# Reading a nanobody interface with ribonuclease VapC

The target is VapC, a bacterial ribonuclease. Its site spans two helical regions, a short stretch of strand and the neighboring loops, offering a mix of hydrophobic and polar groups.

Target sequence: MTAHPTQTGLLDTSTLIQLTRLDAATLPSHPSICTITLAELSVGPLVAGDEPTRAARQAHLQQAEADFDPIPFDAAAARAFGHMAASLRGSGRKPAARAYDALIAAVALAHDLPLYTANPKDFTGIDRLQVRPVLPADSQR

Starting nanobody: QLQLVESGGGLVQAGGSMRLSCAASRNVVFRIVGWHRQAPGKQRELVATIFVHKPEYADSVKGRFTISRDNTKNTVYLQMNSLKVEDTAVYYCAAEKPYSPELYWGQGTQVTVSS

The predicted pose of the binder on its target:
Amino acid sequence: MTAHPTQTGLLDTSTLIQLTRLDAATLPSHPSICTITLAELSVGPLVAGDEPTRAARQAHLQQAEADFDPIPFDAAAARAFGHMAASLRGSGRKPAARAYDALIAAVALAHDLPLYTANPKDFTGIDRLQVRPVLPADSQR
Amino acid sequence: QLQLVESGGGLVQAGGSMRLSCAASRNVVFRIVGWHRQAPGKQRELVATIFVHKPEYADSVKGRFTISRDNTKNTVYLQMNSLKVEDTAVYYCAAEKPYSPELYWGQGTQVTVSS
């Protein structure tokens, strides 16, 4: 057996967008994304205000599709979403600020993956969710 | 289609250094790029990986080998220092989709460390 445990984790969309500008020490060694992130990325080229932005967003989407095998939002993720939402209501806590954030968190819960995010405050109050903040390069210095 | 080409192997004396290159046919910054090696009669083993700029190393090479990348050239490097006879192997570059068993392999480059 190889002796090295892998650091696996689910990247939220904010982390993927910034990926090459982040401090490597805050990234997982074996990242994943889910299909909710693909849904978010798919909007960007369609609403871009100029051609350079559209082209950059399209290229980024195509690279993500080519180089990840996204975890689907399936029945297990849907059940995890239900448990998360009920727990938040029972504790009086607000759900994630954006609908996409809540769906991504559900995938992370269903797969027992830490969630890597540039916006950890968007995931406060979600029981069992392991939130790992990512930081911009040079933020420590 | 993704293609990987290794180069830089050859013969080197024990204690010496060598740098391997893995040139990808396109940008692979989202993949986990790794070096693996297979010594004669042994199973292929992972040596080092890099995701974006985050490296990981096998214990047997930690402190002696450095993995790095130049995204402008779509190339990942393995700098091997303080080489030992035990490092003799065919070295393969691989690019892994995160969270997937799918791997793309190069054809390998031979590294031979003589005493």
């Amino acid at each position: 057996m190889t002796a090295h445990p892998t650091q696996t984790g689910l990247l939220d969309t904010s982390t993927l967008i910034q990926l090459t500008r982040l401090d490597a020490a805050t990234l997982p060694s074996h990242p994943s994304i889910c299909t909710i992130t693909l849904a978010e990325l798919s909007v960007g080229p369609l609403v871009a205000g100029d051609e350079p932005t559209r082209a950059a967003r399209q290229a980024h989407l195509q690279q993500a599709e080519a180089d990840f095998d996204p975890i689907p939002f399936d029945a297990a993720a849907a059940r995890a979403f239900g448990h998360m939402a009920a727990s938040l209501r029972g504790s009086g806590r607000k759900p994630a600020a954006r609908a996409y954030d809540a769906l991504i968190a559900a995938v992370a819960l269903a797969h027992d993956l830490p969630l890597y995010t540039a916006n950890p405050k968007d995931f406060t109050g979600i029981d069992r969710l392991q939130v790992r903040p990512v930081l911009p390069a040079d933020s420590q210095r | 289609q993704l293609q990987l080409v290794e180069s830089g192997g050859g013969l080197v004396q024990a204690g010496g250094s060598m740098r391997l290159s893995c040139a990808a046919s396109r940008n692979v910054v989202f993949r986990i790029v790794g070096w693996h090696r297979q010594a004669p009669g042994k199973q292929r083993e992972l040596v080092a990986t890099i995701f974006v700029h985050k490296p990981e190393y096998a214990d047997s090479v930690k402190g002696r080998f450095t993995i790095s990348r130049d995204n402008t050239k779509n190339t990942v490097y393995l700098q091997m220092n303080s080489l030992k006879v035990e490092d003799t192997a065919v070295y393969y570059c691989a690019a892994e989709k995160p969270y997937s068993p799918e791997l793309y392999w190069g054809q390998g480059t031979q590294v031979t460390v003589s005493s």

All structures and binding effects described here come from computational prediction, not from laboratory measurement. Numbering is sequential along each chain, with no antibody scheme. Each design is built on the running best, initially the starting nanobody, and compared with it.

## 1. E96R + P98G

In the binder's CDR3, Glu96 has no steady target contact, while Pro98 rests against target Pro31 and Phe68. What does E96R + P98G do?

Computed binding goes up, and this becomes the running best. Arg96 hydrogen-bonds to target His30, while Gly98 only grazes the surface. The new bond or a freer backbone could be responsible, but this design cannot separate them.

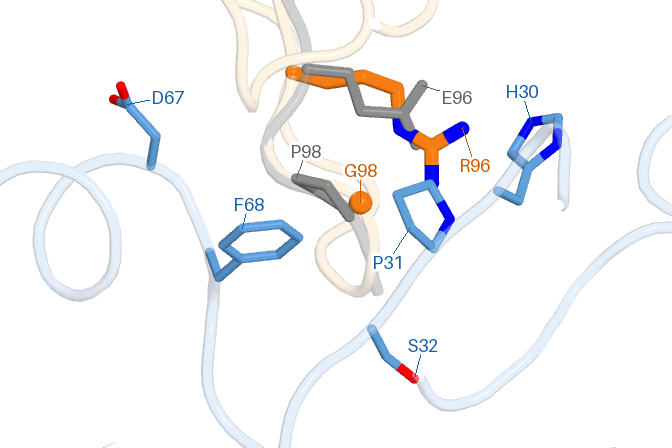
E96R + P98G near target His30, Pro31 and Phe68, with old side chains gray, new ones orange and target residues blue. Only one of the repeated predictions is pictured each time, with dashes for its possible hydrogen bonds; only those that persist from model to model count as bonds in the text.

## 2. Y99G

Binder Tyr99, also in CDR3, lies against target Ser32 and Ile71. What happens when Y99G removes its ring?

Predicted affinity is higher, and the swap is kept. Gly99 forms a backbone-to-backbone hydrogen bond with target Pro31, and binder Gly98 does likewise with target Asp67 and Asp69. Adjacent glycines probably let the loop settle close enough to pair main chains.

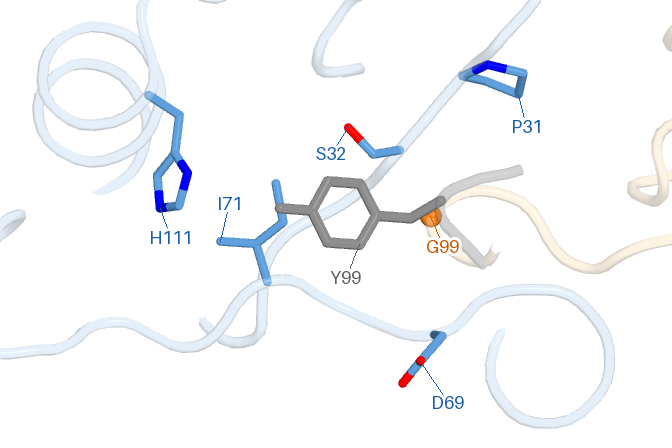
Y99G beside target Pro31, Ser32, Asp69 and Ile71.

## 3. G98P

Binder Gly98 now bonds to the backbone of target Asp67 and Asp69. How does restoring proline with G98P fare?

The modelled interaction gets much weaker, so glycine stays. Pro98 touches target Pro31 and Phe68 and keeps the Asp69 bond, but the Asp67 bond disappears, as does binder Gly99's bond to Pro31. Proline is rigid and has no amide hydrogen, which likely spoils the pairing.

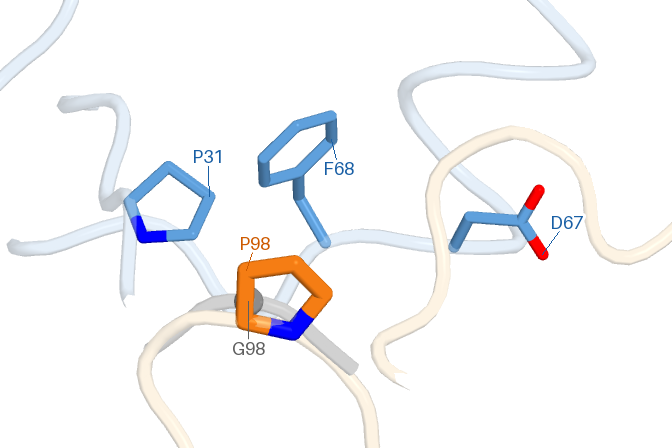
G98P beside target Pro31, Asp67 and Phe68.

## 4. R96I + G98L

Binder Arg96 bonds to target His30, and Gly98 to the target backbone. What follows when R96I + G98L makes both hydrophobic?

This is expected to be a far weaker binder and is dropped. It cannot be placed reliably on the target, so its contacts are unknown. Isoleucine cannot make arginine's hydrogen bond, and leucine may crowd the loop; either could matter.

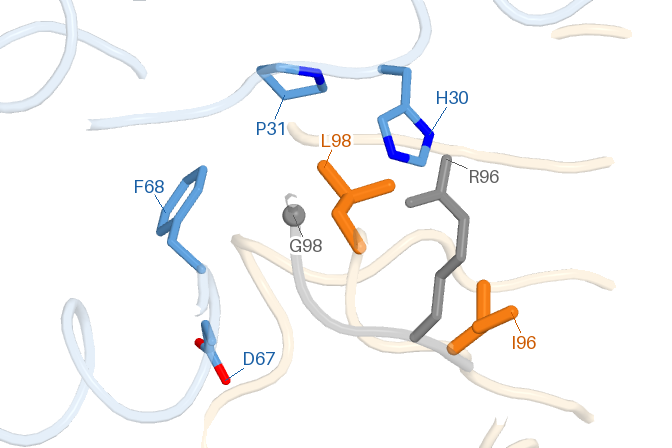
R96I + G98L near target His30, Pro31, Asp67 and Phe68.

## 5. K54Y + E56S

In CDR2, binder Lys54 lies along target Ala24 and Leu27 through Ser29, bonding to the Leu27 backbone. Binder Glu56 hydrogen-bonds to target Ser29. What does K54Y + E56S do?

Computed binding goes down sharply, and neither swap is kept. No trustworthy pose emerges. Tyrosine may fit poorly where slender lysine followed the target loop, though serine could share the blame.

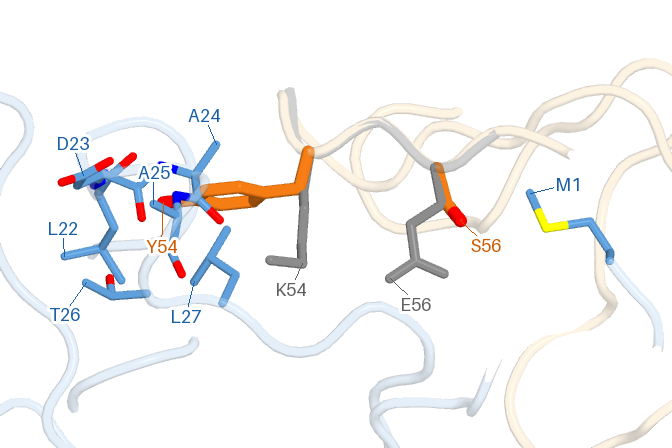
K54Y + E56S laid onto the earlier design's pose, near target Ala24, Ala25 and Leu27.

## 6. V28L + F30S

In CDR1, binder Val28 grazes target Asp67, while Phe30 nestles among target Leu19, His60, Gln63, Asp67 and Phe68. How does V28L + F30S compare?

Predicted affinity is about the same, and the running best stands. Ser30 hydrogen-bonds to target Asp67, Leu28 has no lasting contact, and binder Val29 and Val52 reach target Thr20 and Leu27, respectively. These gains may offset the lost ring.

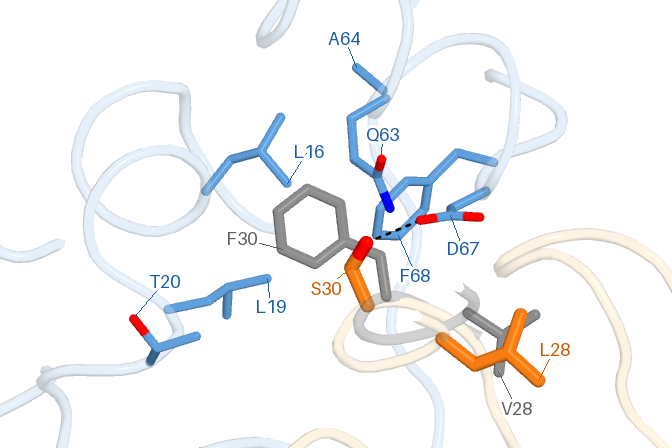
V28L + F30S near target Leu19, Gln63, Asp67 and Phe68.

## 7. Y57L

Binder Tyr57, in CDR2, makes no consistent contact with the target. Does Y57L matter?

Computed binding is essentially unchanged, and tyrosine stays. Leu57 also has no steady partner, which may explain the tolerance. Binder Glu56 loses its hold on target Ser29, suggesting that this contact is dispensable.

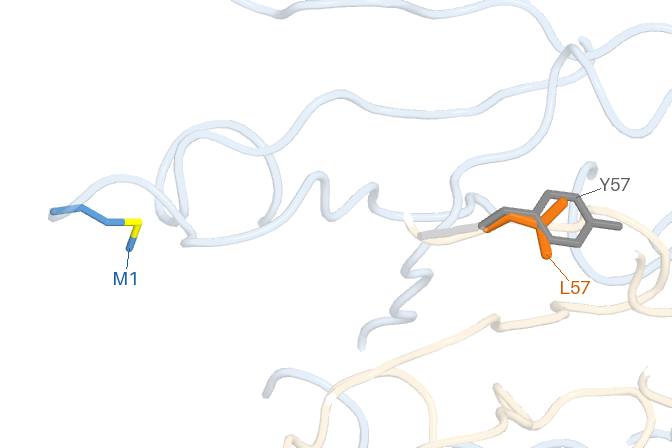
Y57L shown with target Met1.

## 8. F30I + R96K

Binder Phe30 sits by target Leu19, His60 and their neighbors, and Arg96 bonds to target His30. What comes of F30I + R96K, which preserves hydrophobicity and charge?

The pair is expected to hurt and is set aside. Ile30 retains most of the ring's partners but loses target His60, while Lys96 only brushes His30. Since serine was tolerated at position 30 in design 6, the lost arginine bond is a plausible cause, though it is not isolated.

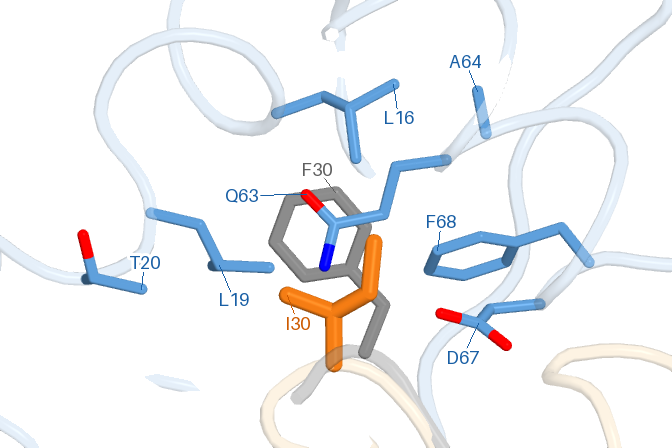
F30I among target Leu19, Gln63, Asp67 and Phe68.

## 9. F51L

Binder Phe51, in CDR2, touches target Leu19 and Pro31. What is the effect of F51L?

Predicted affinity is much lower, so phenylalanine remains. Leu51 reaches Pro31 but not Leu19, and binder Lys54 loses its packing along target Leu27 through Ser29. The larger ring seems to bridge the hydrophobic patch and help seat CDR2.

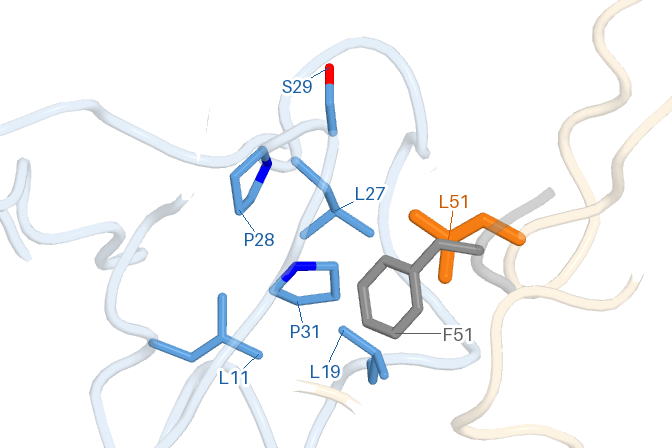
F51L beside target Leu19, Leu27 and Pro31.

## 10. K54G + Y57P

Binder Lys54 follows the target loop and bonds to its Leu27 backbone, whereas Tyr57 has no regular partner. How does K54G + Y57P fare?

The modelled interaction gets far weaker, and the design is discarded. Gly54 merely skims target Ala24, and Pro57 makes no steady contact. Losing lysine's grip is a likely cost, but proline could also distort the binder's backbone.

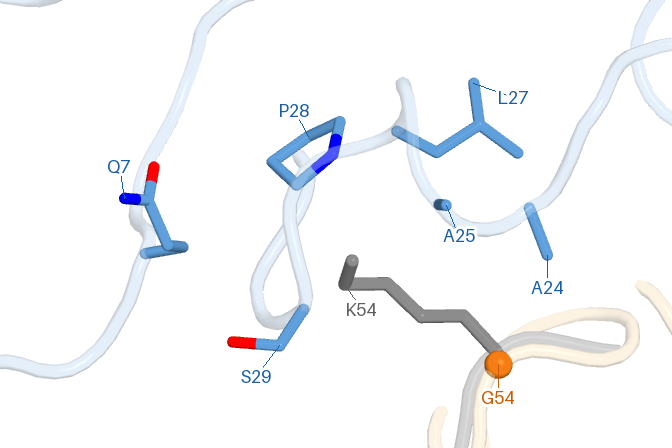
K54G near target Ala24, Leu27, Pro28 and Ser29.

## 11. V29L + F51L

Binder Val29 lightly touches target Thr20, Gln63 and Asp67, while Phe51 spans target Leu19 and Pro31. What does V29L + F51L do?

Computed binding goes down steeply, leaving the running best in place. The pose is too uncertain to read. F51L alone had a similarly large effect, and a bigger side chain at position 29 does not rescue it.

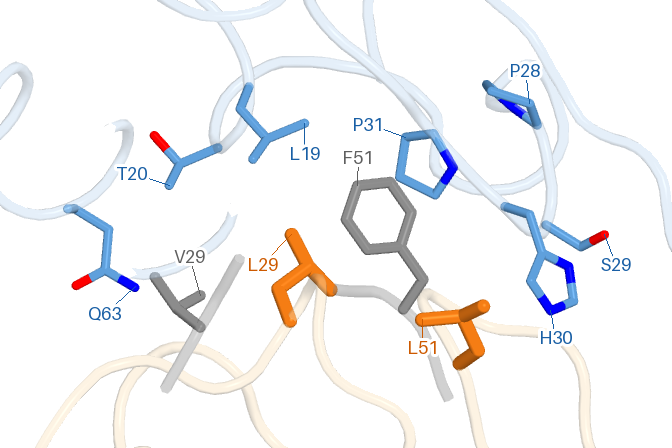
V29L + F51L near target Leu19, Thr20, Pro31 and Gln63.

## 12. R31K + G99D

Binder Arg31, in CDR1, forms a salt bridge with target Asp67 and bonds to the Ala66 backbone. Binder Gly99 pairs with target Pro31. What happens with R31K + G99D?

A much weaker binder is expected, and both swaps are dropped. There is no dependable pose to inspect. Aspartate might disturb the close backbone pairing or repel the target's acidic residues, but lysine's part is unresolved.

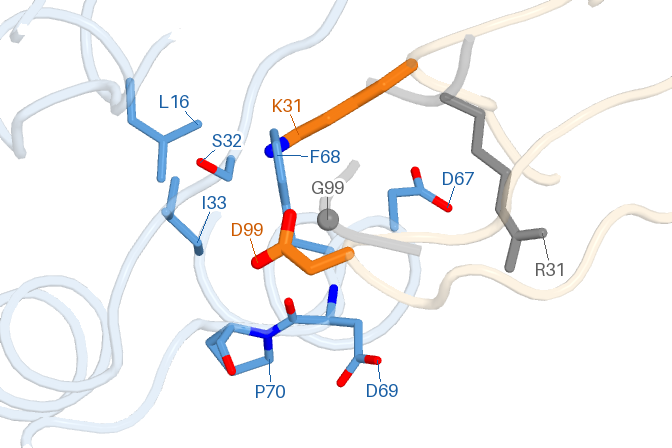
R31K + G99D laid onto the earlier design's pose, near target Ser32, Asp67 and Asp69.

## 13. E56D

Binder Glu56 touches and hydrogen-bonds to target Ser29. What does shortening it with E56D change?

Predicted affinity holds roughly level, so glutamate stays. Asp56 bonds to target Thr6 instead, apparently trading one polar contact for another of similar worth.

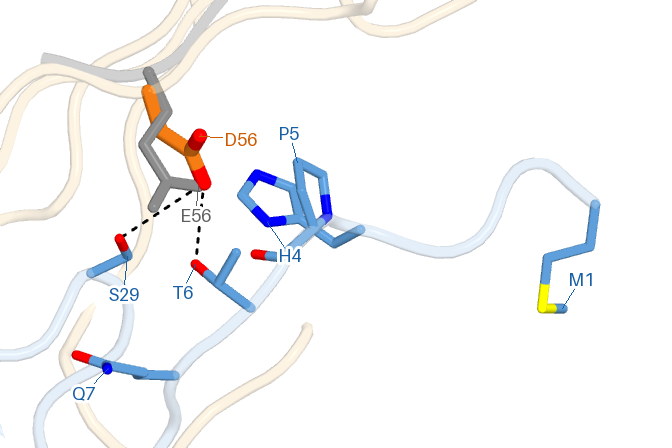
E56D beside target Thr6 and Ser29.

## 14. R31W + T49K

Binder Arg31 engages target Ala66 and Asp67, while Thr49 in CDR2 has no stable target contact. How does R31W + T49K compare?

The modelled interaction is about as strong as before, and the running best is retained. Trp31 lies against target Asp67 and hydrogen-bonds to it, while Lys49 grazes target His4 and Ser29. Binder Asn27 and Val29 gain bonds to target Gln63 and Asp67, respectively. Together these contacts may replace the salt bridge.

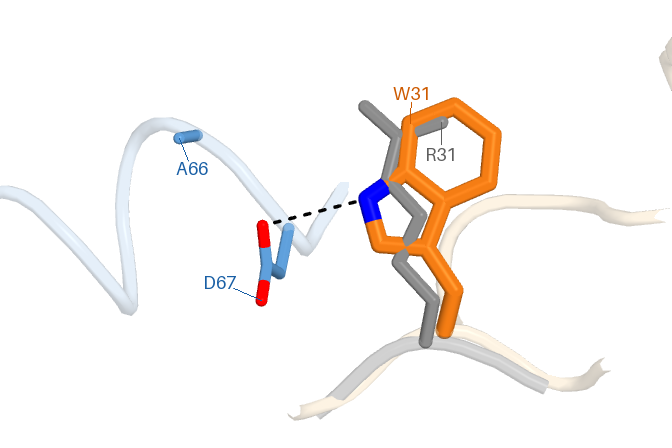
R31W beside target Ala66 and Asp67.

## 15. V28N

Binder Val28 makes only glancing contact with target Asp67. What does the polar swap V28N do?

It is expected to hurt badly and is not kept. The binder has no reliable placement, and valine's slight contact does not explain the loss. A hydrophobic residue here may support the shape of CDR1.

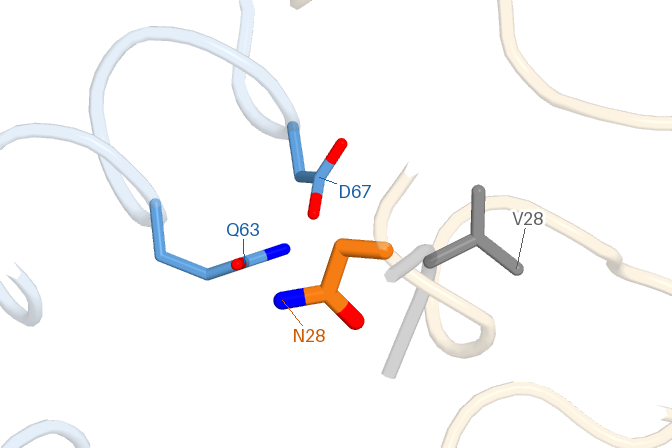
V28N laid onto the earlier design's pose, near target Gln63 and Asp67.

## 16. R31W

Binder Arg31 bonds to the backbone of target Ala66 and pairs its charge with Asp67. What does R31W do alone?

Computed binding stays about the same, and arginine remains. Trp31 again rests on target Asp67 and hydrogen-bonds to it. The salt bridge therefore appears replaceable even without T49K.

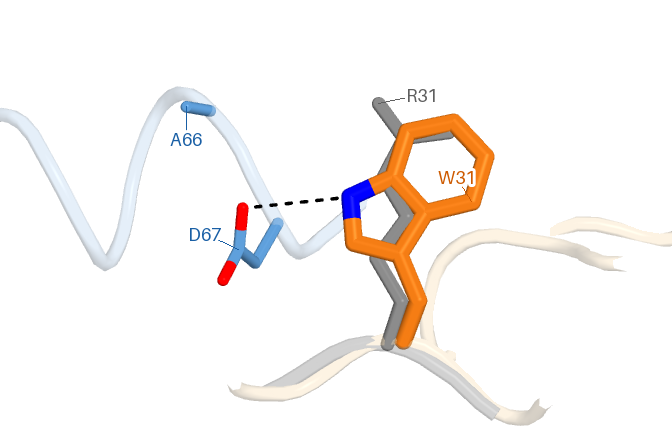
R31W shown with target Ala66 and Asp67.

## 17. V28F + V29A

Binder Val28 brushes target Asp67, and Val29 brushes target Thr20, Gln63 and Asp67. What follows when V28F + V29A enlarges one and shrinks the other?

Predicted affinity is higher, making this the running best. Both new residues only skim target Gln63 and Asp67, but binder Asn27 now touches and hydrogen-bonds to Gln63, and binder Lys54 gains a bond to target Gln7. The benefit may come indirectly from loop positioning, and neither swap can be credited alone.

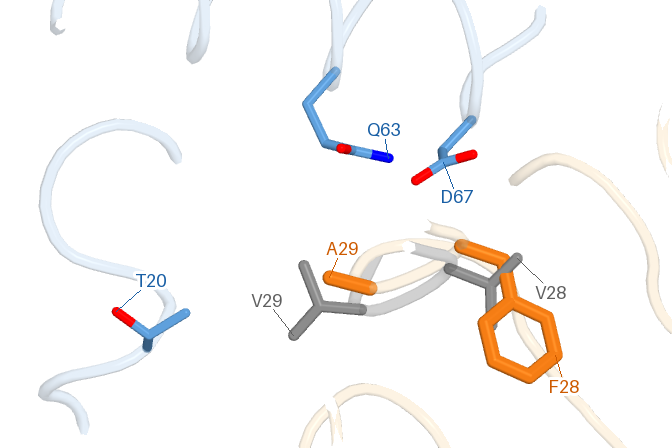
V28F + V29A near target Thr20, Gln63 and Asp67.

## What this target wants from a binder

Design 17 is the best overall, carrying V28F + V29A + E96R + P98G + Y99G. It is expected to be a much stronger binder than the start, and its interface is predicted with confidence.

Its sequence: QLQLVESGGGLVQAGGSMRLSCAASRNFAFRIVGWHRQAPGKQRELVATIFVHKPEYADSVKGRFTISRDNTKNTVYLQMNSLKVEDTAVYYCAARKGGSPELYWGQGTQVTVSS

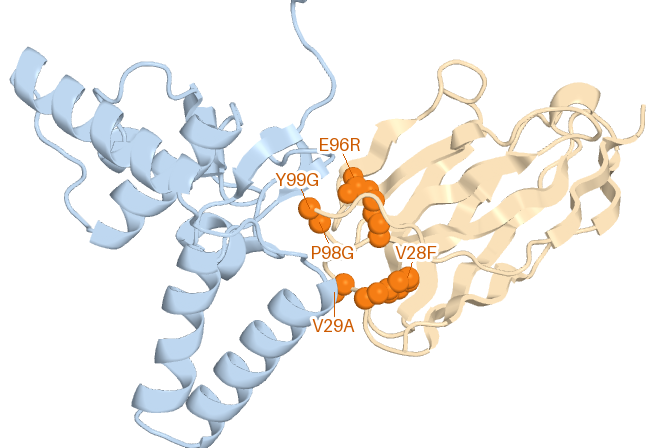
The whole final complex, with the target pale blue, the binder pale orange and side chains that differ from the start as orange spheres.

In the binder's CDR3, the predictions favor glycines at 98 and 99, pairing with the backbone of target Pro31, Asp67 and Asp69, alongside Arg96 reaching target His30. In CDR2, they favor aromatic Phe51 across target Leu19 and Pro31, and long, flexible Lys54 along the target's Leu27 loop. The evidence for Arg96 and Lys54 comes only from paired swaps.

In CDR1, the predictions favor a hydrophobic residue at 28, best as phenylalanine beside Ala29. Binder Phe30 and Arg31 both engage target Asp67, yet alternatives that hydrogen-bond to it are tolerated: tryptophan at 31, and serine at 30 together with Leu28. Aspartate at 56 and leucine at 57 also make little difference.

The predictions argue most directly against proline at 98, leucine at 51 and asparagine at 28, each very costly on its own. Paired swaps also warn against bulk or negative charge in place of the CDR3 glycines.